Side-chain edits at an antibody interface with a Pedobacter DUF7674 protein

A tyrosine on one helix, set between a tryptophan and a phenylalanine of the starting antibody, is the most distinctive residue of this site on the DUF7674 domain-containing protein from Pedobacter. All structures and binding effects here are computed, and none is measured.

Target sequence: MSDEDFFEDLIKSFPILKTDIEEEDRYMIYMRMEVFAGYTNKLIEENKIPEITKCFDFLESKIDLMSDTLKNALNVSYCEALLLGKNANIMAPIVRIMPTKLSIIYAEYEQYYEDICKRHLDSGQ

Starting antibody Fv: VH: EVQLVESGGGLVQPGGSLRLSCAASGFTFSSGYIHWVRQAPGKGLEWVASIFPKFGFTYYADSVKGRFTISADTSKNTAYLQMNSLRAEDTAVYYCARDTWYGAMDYWGQGTLVTVSS VL: DIQMTQSPSSLSASVGDRVTITCRASQSISNNLAWYQQKPGKAPKLLIYSATSLQSGVPSRFSGSRSGTDFTLTISSLQPEDFATYYCQQGFDFPVTFGQGTKVEIK

The two are predicted to dock like this:
């Protein structure tokens, strides 16, 4: 699956995102993924569980088809925005509704940030 | 597209100072380490300094500690390397590089030359 | 500090040859090993990350392997564009360290 095909499918599933995604150049994979992350964060803030589930299910269905660039953007643009964003303090119950592949990816990215902080403390800065 | 552009290199006398810039575009600047890596003429790669912009964590090679300061301005998507008390052995091409969350430098700038000579 | 010992320092090979470059870490670095290609006057280019994972856009003739603290970059059939200097790098701990490089030259 090409990166363009991924975002075409995303717009088909979430038509409200069409303008914001298409405003970013088609090669701006990370910025386009941030648009989707922002949408998901708004839904989390509003506690719209069925809509959040739709976002996670869309990603889950695509994980095995993603290029390395898309997988990287899933981590550094999408997962990071949830992990370290405005809803960080309420993510525990939200993670519980993630499908299996996405939840593993999120947990691995969370561990990365824990390791960054631990390495800093161990270094004596 | 992901891009890193270094600037600020040039010729400077021993004991002098320079400030290098690394302007980034096409990615979230704060989401990983930014590294400075240098290469003296005809020599290998030497790591110099790193910053994790999100938290402001910094690390330095022993050869530059106390003389160089790495910093970042996330609002400008730019990292800096302030180089003070320059020595002849600091002469090199200076690259900035992005670290991925899986521990590799996947994008590099084209480098900026620093020459420290009397 | 983690020392990365790379060998050989240089080698000569012909187009079509299988080329193997090794890198040994002075302690465990898990899979946190990357391989870079650098041509004269150019920045390094990432080839392999996490010891064995091929970076996007890198030809499949490049591969990486790990046995404990010993890491190997293999070029299965050397092409004219592969004549360059290759570096390994550990990302396990600070200070970040590189191998000293392996220059691959045309025979």
């Amino acid at each position: 699956m090409s990166d363009e095909d991924f975002f075409e499918d995303l717009i088909k599933s979430f038509p409200i995102l069409k303008t914001d995604i298409e405003e970013e150049d088609r090669y701006m994979i990370y910025m386009r993924m941030e648009v989707f992350a922002g949408y998901t964060n708004k839904l989390i803030e509003e506690n719209k569980i069925p809509e959040i589930t739709k976002c996670f299910d869309f990603l889950e269905s695509k994980i095995d088809l993603m290029s390395d660039t898309l997988k990287n953007a899933l981590n550094v643009s999408y997962c990071e925005a949830l992990l370290l964003g405005k809803n960080a303090n309420i993510m525990a119950p939200i993670v519980r509704i993630m499908p299996t592949k996405l939840s593993i990816i999120y947990a691995e990215y969370e561990q990365y940030y824990e390791d960054i902080c631990k390495r800093h403390l161990d270094s004596g800065q | 597209e992901v891009q890193l552009v270094e600037s600020g290199g040039g010729l400077v006398q021993p004991g002098g100072s320079l400030r290098l810039s690394c302007a980034a575009s096409g990615f979230t600047f704060s989401s990983g380490y930014i590294h400075w890596v240098r290469q003296a003429p005809g020599k290998g790669l030497e790591w110099v300094a790193s910053i994790f912009p999100k938290f402001g964590f910094t690390y330095y090679a022993d050869s530059v500690k106390g003389r160089f300061t790495i910093s970042a301005d996330t609002s400008k998507n730019t990292a800096y390397l302030q180089m003070n008390s320059l020595r002849a052995e600091d002469t090199a091409v200076y690259y900035c590089a992005r670290d991925t969350w899986y521990g590799a430098m996947d994008y590099w700038g084209q480098g900026t030359l620093v020459t420290v000579s009397s | 500090d983690i020392q990365m010992t790379q060998s050989p320092s240089s080698l000569s090979a012909s187009v079509g040859d299988r080329v193997t470059i090794t890198c040994r870490a002075s302690q465990s670095i898990s899979n946190n090993l990357a391989w870079y290609q650098q041509k004269p006057g150019k920045a390094p280019k990432l080839l392999i990350y996490s010891a064995t994972s091929l970076q996007s856009g890198v030809p499949s003739r490049f591969s990486g392997s790990r046995s404990g603290t010993d890491f190997t970059l293999t070029i299965s059939s050397l092409q004219p564009e592969d004549f360059a200097t290759y570096y390994c790098q550990q990302g396990f701990d600070f200070p970040v360290t590189f191998g000293q490089g392996t220059k691959v030259e045309i025979k």

Heavy-chain and light-chain residues carry the prefixes H: and L:, while target residues, such as that tyrosine, Y112, carry none. Numbering is sequential along each chain and follows no antibody scheme.

If the binder is given H:G103->D, it will likely bind the target worse than the starting design does. This CDR-H3 glycine has no stable contact with the target, and the aspartate variant cannot be placed reliably. No lost contact explains the result, and glycine stays.

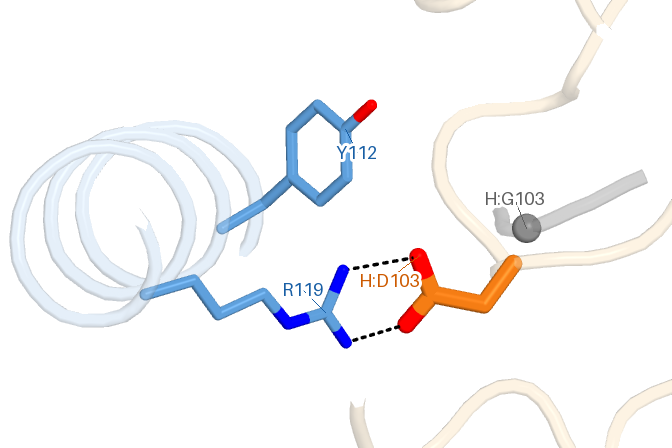
H:G103->D near target Y112 and R119, with the old side chain gray, the new one orange and target residues blue. Here and below, any dashes link polar atoms that lie close in one sampled model; the discussion ignores those that don't recur across predictions.

With H:W101->F, the predicted hold on the target loosens. The CDR-H3 tryptophan lies against N75, Y109 and Y112, whereas the phenylalanine design has no well-defined binding mode. The smaller ring may cover too little of this partly aromatic patch.

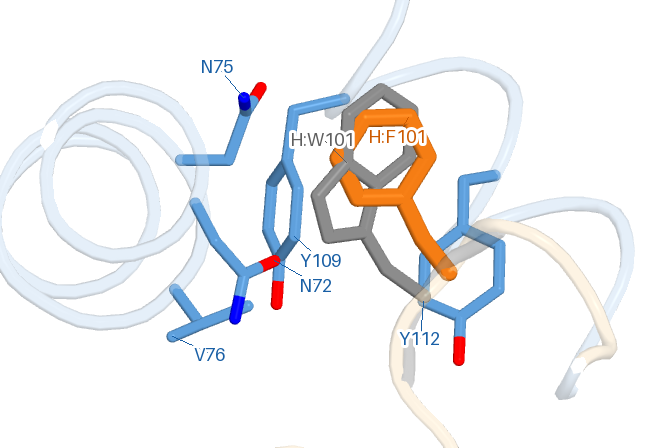
H:W101->F with target N75, V76, Y109 and Y112.

Should H:Y59->K be adopted, the target is expected to be held more weakly. The CDR-H2 tyrosine only grazes R119, H120 and S123, yet with lysine the complex becomes uncertain. A positive charge close to R119 is one plausible cause.

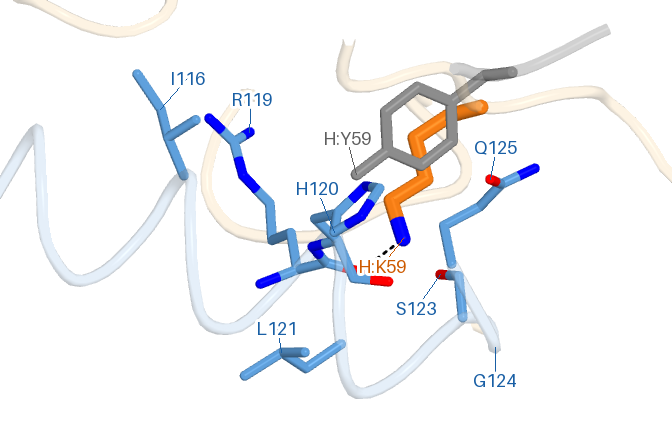
H:Y59->K with target R119, H120 and S123.

As modelled, H:G32->R is a loss for binding. The CDR-H1 glycine makes only glancing contact with Y112, and the arginine variant settles into no dependable position. A long, charged side chain may fit poorly here, though the contacts do not establish this.

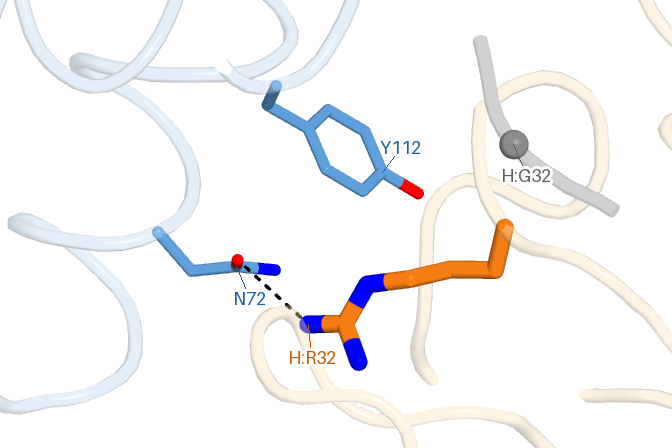
H:G32->R with target N72 and Y112.

According to the prediction, the H:F57->N variant binds worse than the best design so far, still the starting one. The CDR-H2 phenylalanine rests on I116 and H120, and no trustworthy arrangement emerges with asparagine. A small polar amide is probably a poor substitute for a ring against isoleucine.

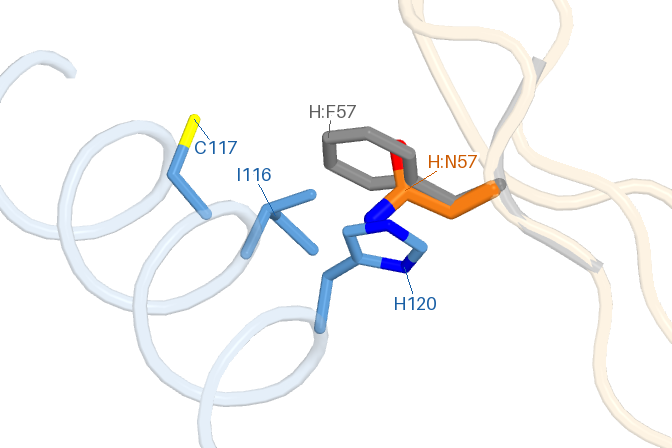
H:F57->N laid onto the earlier design's pose, with target I116, C117 and H120.

The computed effect of H:K54->Q is about neutral for binding. Lysine and glutamine both lean on L84 from CDR-H2, which suggests that this contact needs no charge. Elsewhere, the hydrogen bond from H:R98 to Y30 disappears. The edit is not carried forward.

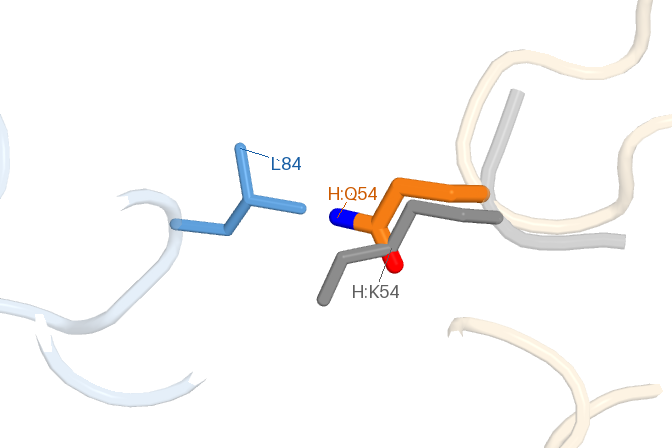
H:K54->Q with target L84.

Given H:F52->D, the binder will likely bind the target worse. This CDR-H2 phenylalanine sits against Y112, Y113 and I116, while the aspartate design has no clear placement. Burying a carboxylate on this largely nonpolar surface would presumably strip away its water with little in return.

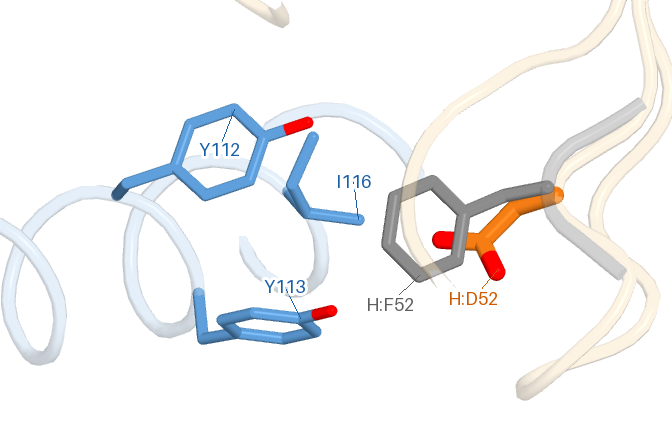
H:F52->D laid onto the earlier design's pose, with target Y112, Y113 and I116.

With H:G32->Y, the modelled hold on the target tightens greatly. Where glycine merely brushes Y112, tyrosine presses on V76. The surrounding interface also shifts: H:T28 now touches V76, the backbone of H:S31 hydrogen-bonds to Y112, and H:Y59 hydrogen-bonds to the backbone of H120. The hydrogen bonds from H:T28 to E34 and from H:R98 to Y30 are lost. Since arginine at this position fares worse, the gain seems to need more than bulk, perhaps a neutral ring that can cover the valine. This becomes the best design so far.

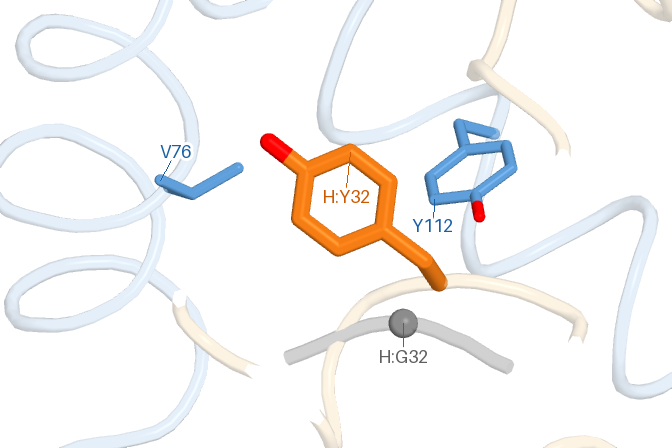
H:G32->Y with target V76 and Y112.

Should H:F57->P be adopted, the target is predicted to be held far more weakly. The ring that meets I116 and H120 is gone, and the variant cannot be positioned with confidence. As with asparagine, the missing aromatic surface is a likely cause, and proline may also distort the loop.

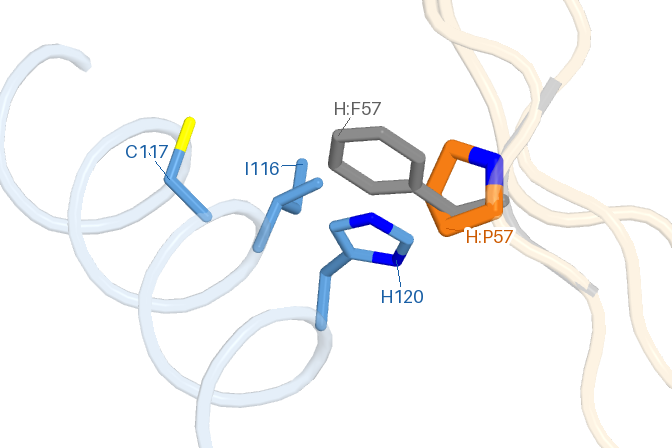
H:F57->P laid onto the earlier design's pose, with target I116, C117 and H120.

In the model, H:T28->K is a gain for binding. Threonine in this CDR-H1 position simply rests against V76. Lysine keeps that contact, hydrogen-bonds to the V76 backbone and forms salt bridges with E34 and E80. Its carbon chain appears to suit the valine while carrying a positive charge out to the glutamates. The edit joins H:G32->Y in the best design so far.

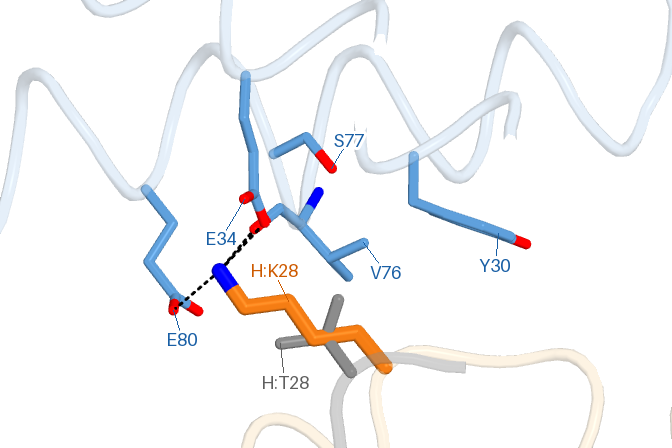
H:T28->K with target E34, V76 and E80.

The prediction has the H:F55->E variant binding far worse than the best design so far. The CDR-H2 phenylalanine covers Y113 and I116, and the glutamate design yields no credible complex. As at H:F52, an acid seems ill suited to this hydrophobic face.

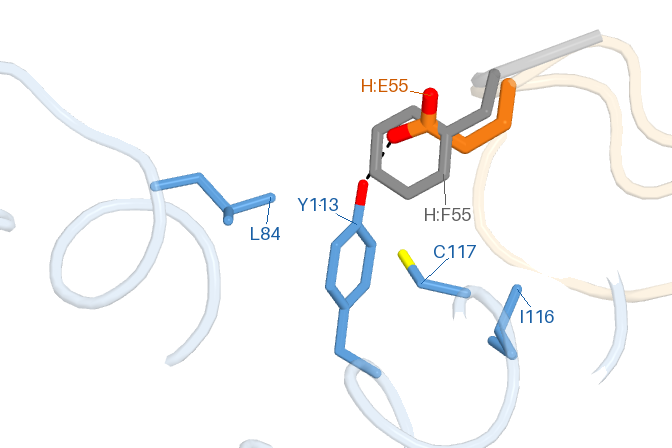
H:F55->E with target L84, Y113, I116 and C117.

The computed effect of L:F94->L is favorable for binding. Both side chains lie against R119 from CDR-L3, and the backbone hydrogen bond from L:F92 to R119 is lost. Leucine may fit the arginine's carbon chain more comfortably, but the contacts do not explain the gain. The edit is kept.

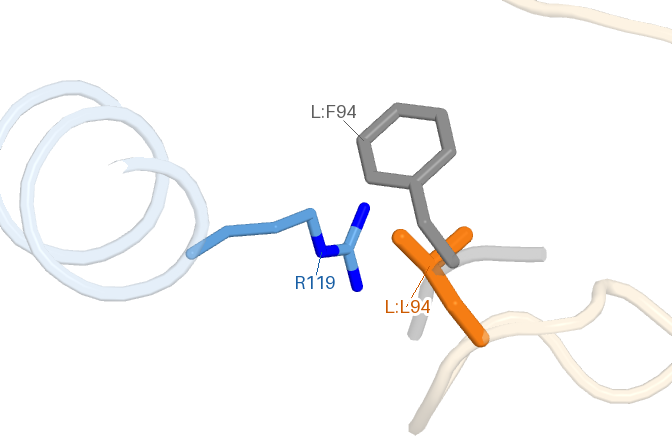
L:F94->L with target R119.

If the binder receives H:Y33->R, it will likely bind the target far worse. In the best design so far, this CDR-H1 tyrosine nestles against Y112 and I116, whereas the arginine variant has no reliable orientation. Losing the ring and bringing a positive charge near R119 could both contribute.

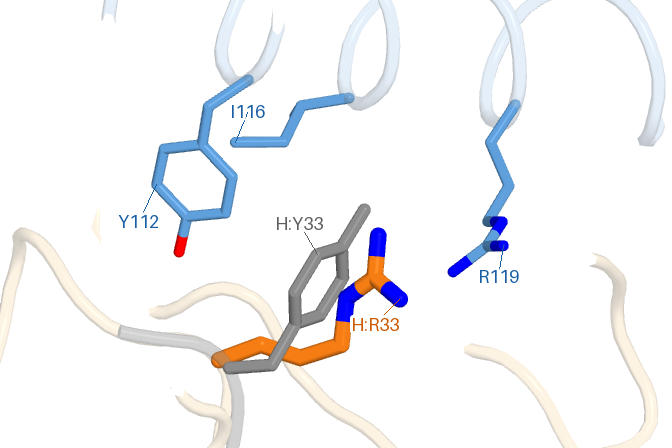
H:Y33->R laid onto the earlier design's pose, with target Y112, I116 and R119.

With H:W101->F, now made alongside the retained edits, the predicted hold loosens. This time phenylalanine reaches the same residues as tryptophan: N75, V76, Y109 and Y112. With the partners unchanged, the difference may lie in how fully the larger indole covers them. Tryptophan stays.

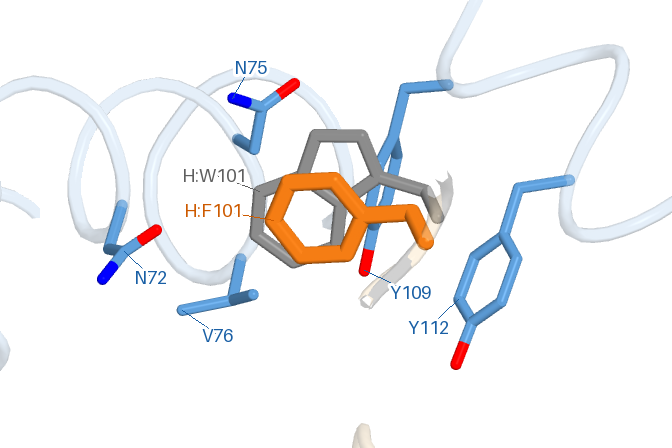
H:W101->F with target N72, N75, V76, Y109 and Y112.

The best design overall is H:T28->K + H:G32->Y + L:F94->L. It is predicted to bind far better than the start, with moderate confidence in its modelled interface.

Final design: VH: EVQLVESGGGLVQPGGSLRLSCAASGFKFSSYYIHWVRQAPGKGLEWVASIFPKFGFTYYADSVKGRFTISADTSKNTAYLQMNSLRAEDTAVYYCARDTWYGAMDYWGQGTLVTVSS VL: DIQMTQSPSSLSASVGDRVTITCRASQSISNNLAWYQQKPGKAPKLLIYSATSLQSGVPSRFSGSRSGTDFTLTISSLQPEDFATYYCQQGFDLPVTFGQGTKVEIK

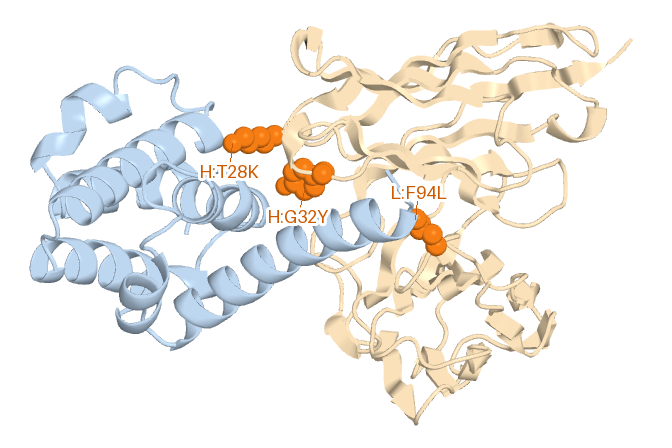
The final complex, with the target pale blue, the binder pale orange and the side chains that differ from the start as orange spheres.

The predictions favor a binder that covers the helical face around Y112, Y113 and I116 with aromatic rings, supplied by H:Y33, H:F52, H:F55 and H:F57, and that extends this cover to N75 and Y109 with a full-sized tryptophan at H:101. Around V76 they favor tyrosine at H:32 and a long, positive lysine at H:28 that reaches E34 and E80. Beside R119 they prefer leucine to phenylalanine at L:94, and tyrosine to lysine at H:59. H:K54 tolerates glutamine in the starting design, but it forms a salt bridge with E80 in the final one, so that tolerance may not carry over.

They disfavor trading the central rings for charged residues, asparagine or proline, shrinking H:W101 to phenylalanine, and placing arginine at H:32 or aspartate at H:103. Among these designs, added charge is predicted to help only where it meets opposite charge and preserves the existing packing.